Interviewer: How does an antibody grip a surface where long, charged arginines mingle with polar and aromatic side chains across helices and loops? That is the problem posed by this site on an AlpA family transcriptional regulator from Pseudomonadota.

The target sequence is: MHSAVYLSDTAIAQRFQVSRATVWRWTRSVAFPKPIKLSVGCTRWRLADIEAWEQTRNTPGRRR

The starting antibody Fv is: VH: EVKLDETGGGLVQPGRPMKLSCVASGFDFLDYLMNWVRQSPEKGLEWVAQIHSEEDGSETYYSDSVKGRFTISRDDSKSSVYLQMNNLRVEDMGIYYCTGIQFPDAYWGQGTSVTVSS VL: DVVMTQTPLSLPVSLGDQASISCRSSQSLVLSDGNINLRWYLQKPGQSPKVLIYKVSNRYSGVPDRFSGSGSGTDFTLKISRVEAEDLGVYFCSQSRNHLITFGGGTKLEIK

Designer: Every structure and binding outcome here is computed, not measured. Numbering is sequential along each chain. HC and LC mark the antibody's heavy and light chains, and unmarked residues belong to the target.

Interviewer: HC Glu55 rests against Ala21 and forms salt bridges with Arg25 and Arg28. What does HC E55I do?

Designer: Predicted affinity is about the same, so the starting design remains the current lead. Isoleucine keeps the Ala21 contact without the salt bridges, suggesting that they add little here.

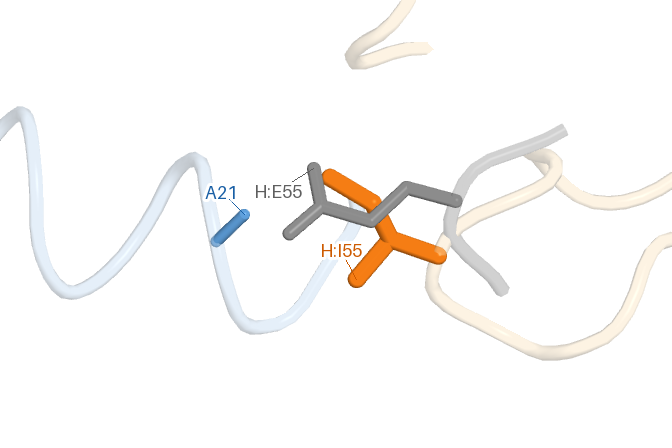
HC E55I beside Ala21, with the old binder laid onto the new pose, the old side chain gray, the new one orange and target residues blue. The close-ups each come from a single predicted structure, whose polar contacts are dashed; the text goes by what most predictions agree on, which may be fewer bonds.

Interviewer: And HC P104L, where the proline touches Arg63?

Designer: A predicted gain, and this mutant becomes the current lead. Leucine lies against Arg57, HC Phe103 reaches Trp53, and HC Asp31 hydrogen-bonds to Trp26, although HC Gln102 loses its bond to Arg57. Removing proline's backbone constraint may let the loop settle more favorably.

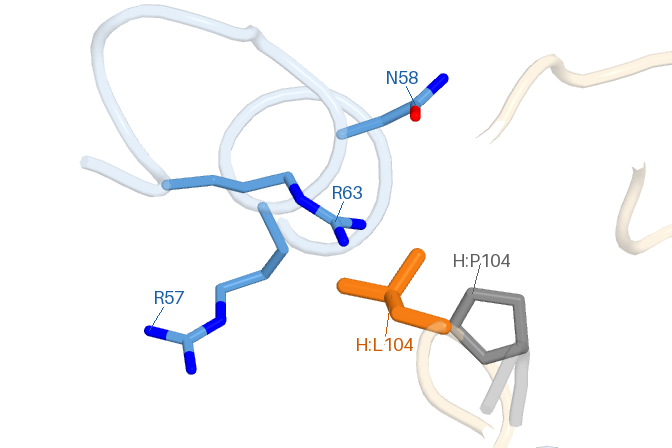
HC P104L with Arg57, Asn58 and Arg63.

Interviewer: Take HC L33G and S53N with LC N35M and Y54R. HC Leu33 covers Gln17, Val18 and Ser19, HC Ser53 grazes Ser19, LC Asn35 touches Arg15, and LC Tyr54 hydrogen-bonds to Asn58.

Designer: Predicted affinity is far lower, with no reliable bound arrangement. Glycine could leave a cavity, and arginine adds positive charge near a basic surface, but their effects cannot be separated from the rest.

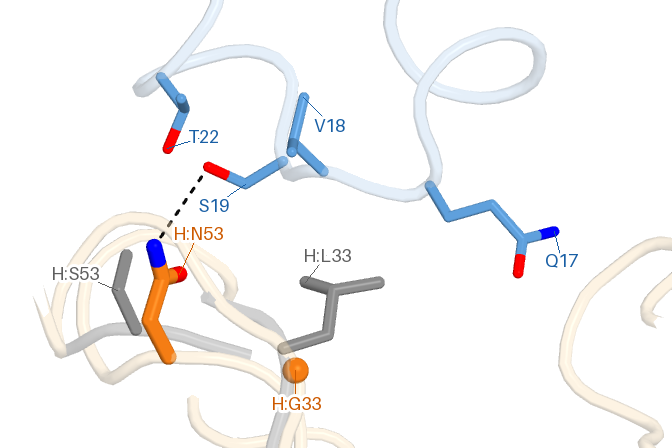
HC L33G and S53N with Gln17, Val18, Ser19 and Thr22.

Interviewer: HC Asp31 touches Thr22, pairs with Arg25 and hydrogen-bonds to Trp26. What about HC D31Q?

Designer: That brings a large predicted loss, and the antibody's placement becomes uncertain. Glutamine can still hydrogen-bond, so aspartate's charge or shorter reach probably matters.

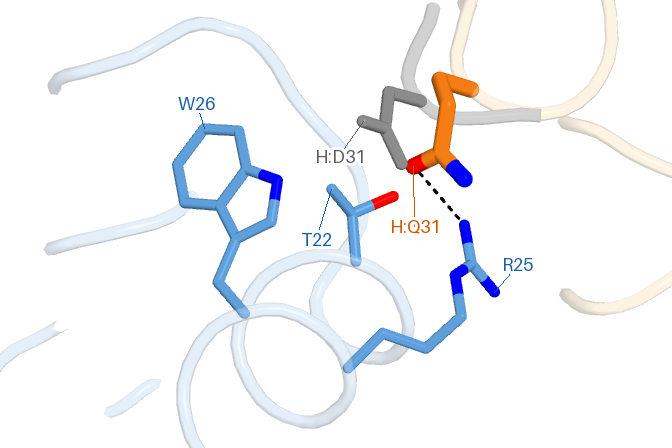
HC D31Q with Thr22, Arg25 and Trp26.

Interviewer: Consider HC L33V, L104N and D105L with LC N37S. The old residues respectively cover Gln17 through Ser19, touch Arg57, pair with Arg63 and touch Gln17.

Designer: Much lower predicted affinity, with no dependable model of the complex. Lost packing and a lost salt bridge are plausible causes, though no single substitution can be blamed.

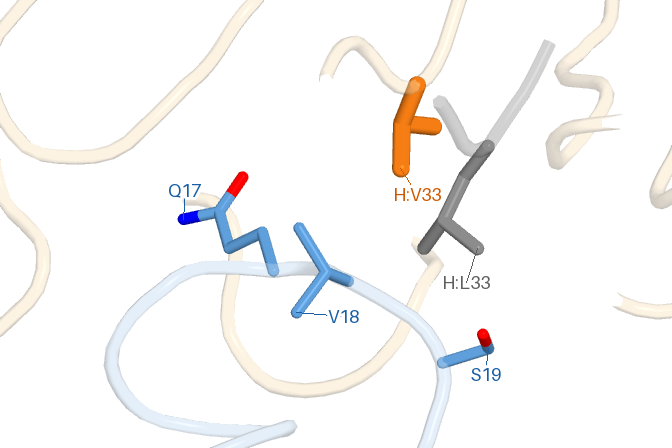
HC L33V with Gln17, Val18 and Ser19.

Interviewer: How about HC L33R with LC N58Y, S61L and N98A? HC Leu33 covers that same stretch, LC Asn98 hydrogen-bonds to Gln14, and the others have no stable contact.

Designer: Predicted affinity hardly moves, and the current lead stays. The antibody shifts: HC Arg33 and the LC Ala98 backbone bond to Gln17, LC Tyr58 bonds to Gln55, and LC Leu61 meets Pro60 and Arg63. These may offset losses such as the LC Arg39 bond to Gln17.

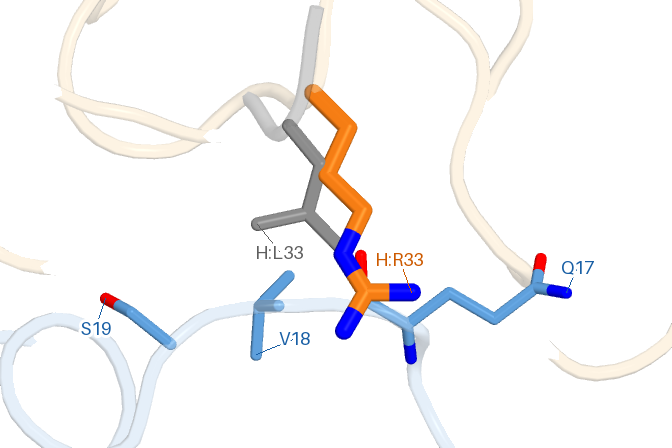
HC L33R with Gln17, Val18 and Ser19.

Interviewer: LC Ser61 has no lasting contact with the target. What happens with LC S61Y?

Designer: Predicted affinity is higher, so the tyrosine joins the current lead. It lies along Asn58, Thr59 and Pro60, and its backbone bonds to Asn58. HC Leu104 also reaches Asn58, and HC Asp105 pairs with Arg62. The broad ring probably covers a loop surface that serine cannot span.

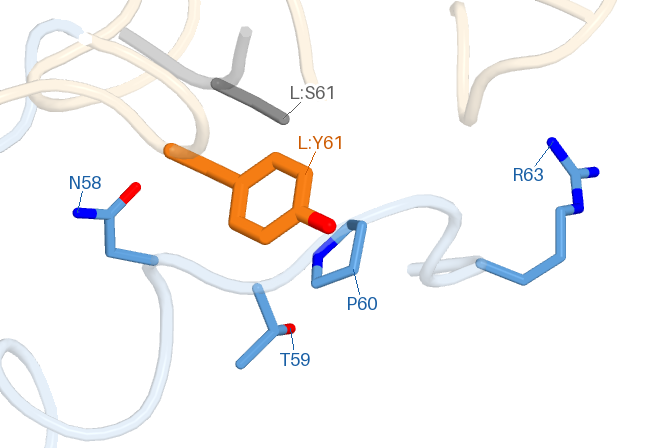
LC S61Y with Asn58, Thr59, Pro60 and Arg63.

Interviewer: Take HC L30D, E55D and D56N with LC N35S. HC Leu30 bonds to Arg25 through its backbone, HC Glu55 touches Ala21 and pairs with Arg25, HC Asp56 bonds to Ser19, and LC Asn35 touches Arg15.

Designer: Together they give a predicted gain, and all are carried forward. HC Asp30 adds salt bridges to Arg25 and Arg64, HC Asp55 keeps Arg25, HC Asn56 bonds to the Ala21 backbone, and LC Ser35 only brushes Arg15. HC Asp31 now reaches Arg64 too. Better placement of negative charge may explain it, but the credit belongs to the set.

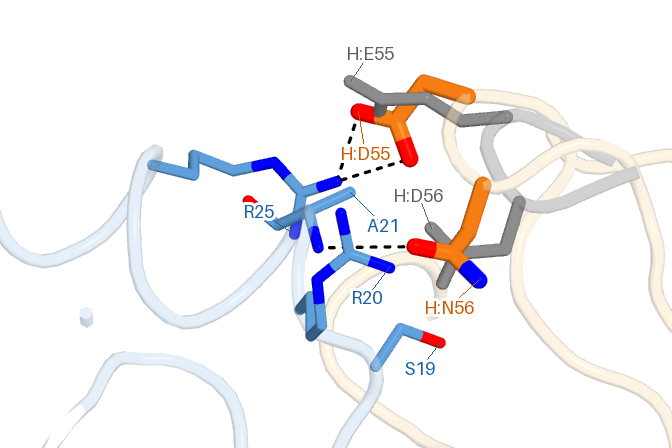
HC D56N and E55D with Ser19, Arg20, Ala21 and Arg25.

Interviewer: LC Ser96 sits against Gln17. What does LC S96T do?

Designer: It leaves predicted affinity essentially unchanged, and serine stays. Threonine also touches Gln17, so its extra methyl seems to fit without adding much.

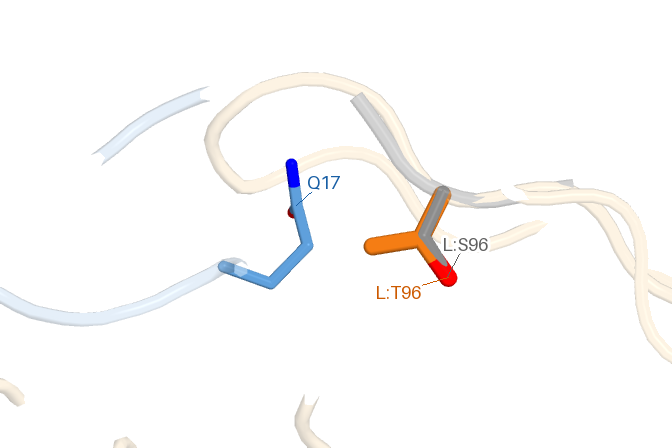
LC S96T beside Gln17.

Interviewer: What about HC D55V and Y107T with LC L31I and N37F? In order, the originals pair with Arg25, graze Arg62, touch Gln14 and bond to the Arg15 backbone.

Designer: The predicted loss is large, and no convincing complex emerges. Phenylalanine cannot supply asparagine's side-chain hydrogen bonds and may crowd the site, but any of these substitutions could contribute.

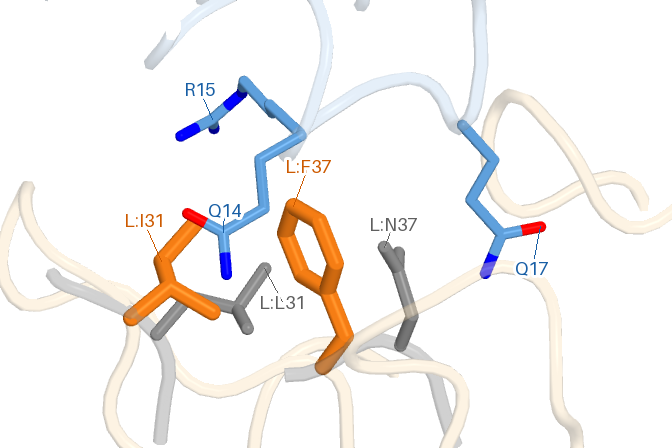
LC N37F and L31I with Gln14, Arg15 and Gln17.

Interviewer: And HC G57D, where the glycine makes no consistent contact?

Designer: No appreciable predicted change, so it is not kept. The aspartate finds no partner either, suggesting that extra negative charge alone is not enough.

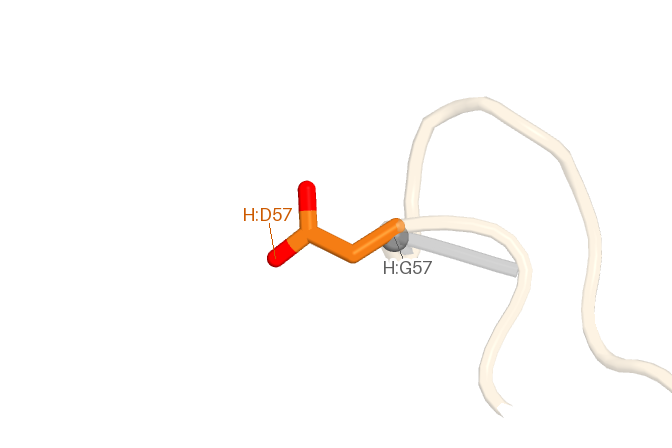
HC G57D, with no target residue close enough to draw.

Interviewer: Back at LC Ser96, against Gln17, how does LC S96R fare?

Designer: Predicted affinity is far lower, and the binding geometry is unresolved. Since serine and threonine both fit, arginine is probably too large, or its charge is unwelcome.

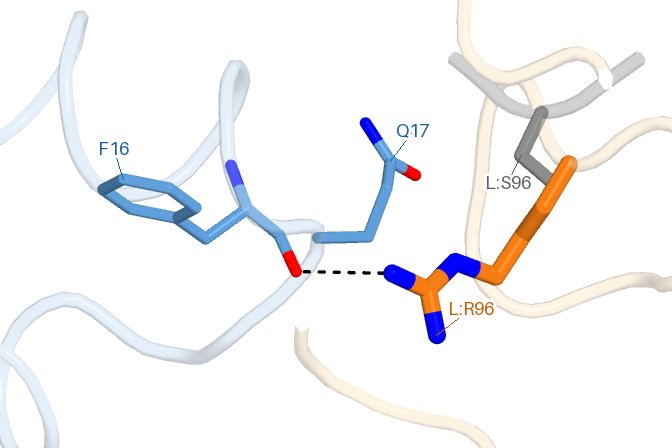
LC S96R with Phe16 and Gln17.

Interviewer: HC Asp28 pairs with Arg63 and bonds to the Arg64 backbone. What follows from HC D28N?

Designer: A predicted loss. Asparagine holds neither residue, and the salt bridges from HC Asp30 to Arg25 and Arg64, and from HC Asp31 to Arg64, disappear. With shape nearly preserved, it is probably the charge that holds the target's tail here.

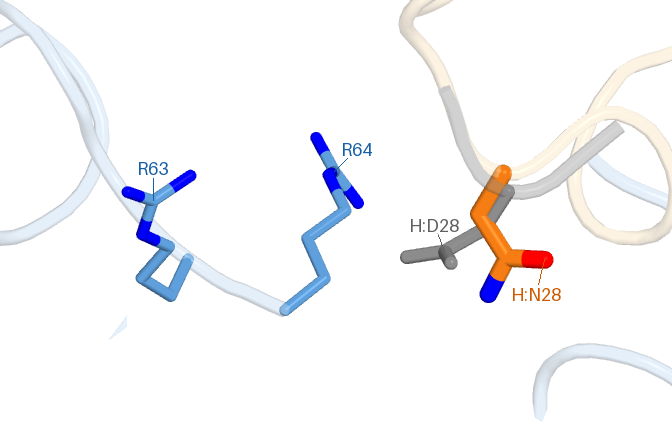
HC D28N with Arg63 and Arg64.

Interviewer: HC Asp31 now contacts Thr22 and Trp26 while pairing with Arg25 and Arg64. What about HC D31F?

Designer: This mutant has much lower predicted affinity. The ring meets Trp53, while HC Asp28 loses its salt bridge to Arg63 and HC Asp30 its bonds to Arg25. Aromatic packing apparently cannot replace the charged network.

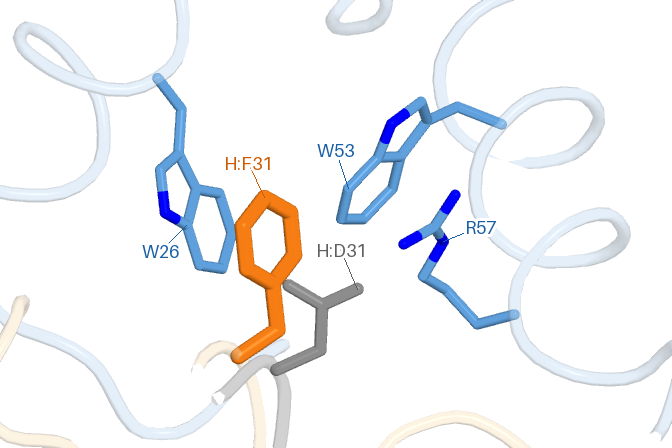
HC D31F with Trp26, Trp53 and Arg57, the old binder laid onto the new pose.

Interviewer: HC Tyr32 only skims Arg62. What does HC Y32I do?

Designer: Predicted affinity is lower. Isoleucine makes no stable contact, and HC Asp28 loses its Arg63 salt bridge and its hold on Arg64. The tyrosine's own contact explains little, so perhaps the ring supports the loop's shape.

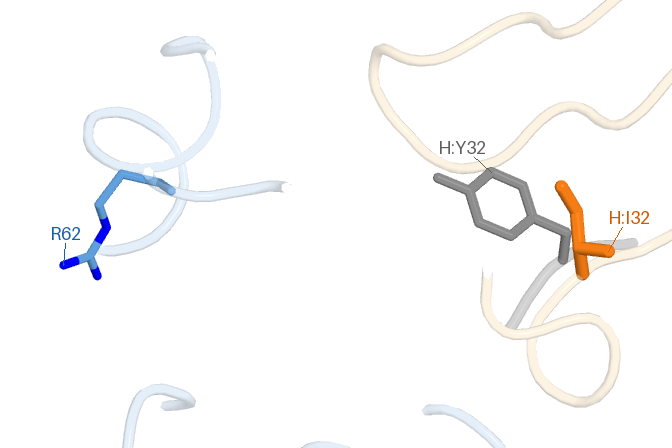
HC Y32I beside Arg62.

Interviewer: Consider HC N56D and L104A with LC Y61S and H99R. HC Asn56 contacts Ser19 and Ala21, HC Leu104 touches Arg57, Asn58 and Arg62, LC Tyr61 covers Asn58 through Pro60, and LC His99 has no regular partner.

Designer: A large predicted loss. HC Asp56 still touches Ser19 and Ala21 but lacks the backbone bond, and the other new residues make no lasting contact. Stripping the packing around Asn58 probably contributes, consistent with the earlier single substitutions.

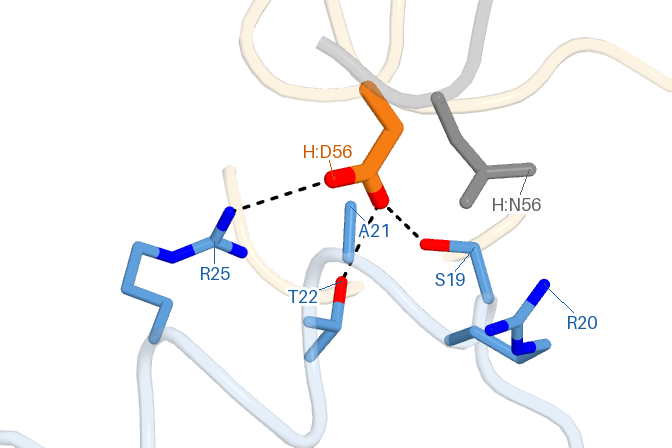
HC N56D with Ser19, Arg20, Ala21, Thr22 and Arg25.

Interviewer: With HC Leu104 against Arg57, Asn58 and Arg62, what does HC L104F do?

Designer: It makes predicted affinity far lower. Phenylalanine meets Glu54 and Arg57, but HC Phe103 leaves Trp53 and HC Asp105 loses its salt bridge to Arg62. The larger ring seems to displace its neighbors.

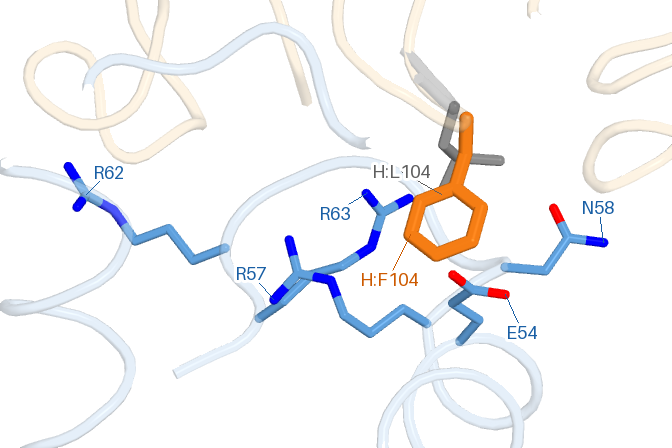
HC L104F with Glu54, Arg57, Asn58, Arg62 and Arg63.

Interviewer: And HC D31Y, replacing the aspartate that engages Thr22, Arg25, Trp26 and Arg64?

Designer: The predicted loss is large. Tyrosine lies against Arg25 without a salt bridge, and HC Asp28 loses its bonds to Arg63 and Arg64. Like glutamine and phenylalanine, it is both bigger and neutral, so size and charge may each matter.

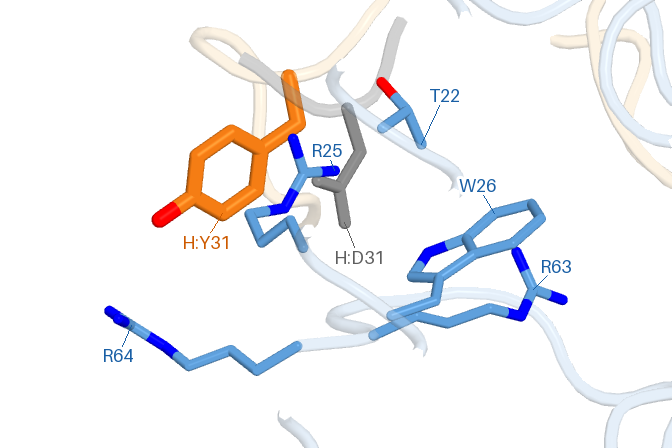
HC D31Y with Thr22, Arg25, Trp26, Arg63 and Arg64.

Interviewer: Which design comes out best overall?

Designer: The one carrying HC L30D, E55D, D56N and P104L with LC N35S and S61Y. Its predicted affinity is far higher than the starting design's, and its interface is modeled with confidence.

Its sequence is: VH: EVKLDETGGGLVQPGRPMKLSCVASGFDFDDYLMNWVRQSPEKGLEWVAQIHSEDNGSETYYSDSVKGRFTISRDDSKSSVYLQMNNLRVEDMGIYYCTGIQFLDAYWGQGTSVTVSS VL: DVVMTQTPLSLPVSLGDQASISCRSSQSLVLSDGSINLRWYLQKPGQSPKVLIYKVSNRYYGVPDRFSGSGSGTDFTLKISRVEAEDLGVYFCSQSRNHLITFGGGTKLEIK

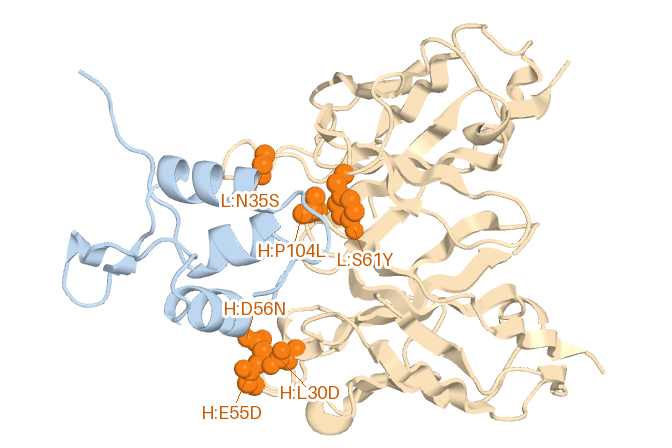
The whole final complex, with the target pale blue, the binder pale orange and side chains that differ from the start as orange spheres.

Interviewer: So what does this target want from a binder?

Designer: The predictions favor short acidic side chains facing Arg25, Arg63 and Arg64. HC Asp31 has the strongest support, followed by HC Asp28, with HC Tyr32 perhaps bracing their loop. HC Asp30 is supported only as part of a group.

They also favor well-fitted packing from Trp53 to Pro60: leucine at HC 104, beside HC Phe103, and tyrosine at LC 61. Near Gln17 they prefer a small residue at LC 96, while HC 55 can tolerate losing its charge.

They argue against larger neutral residues at HC 31, neutralizing HC Asp28, phenylalanine at HC 104 and arginine at LC 96. Added negative charge appears useful only where an arginine can reach it.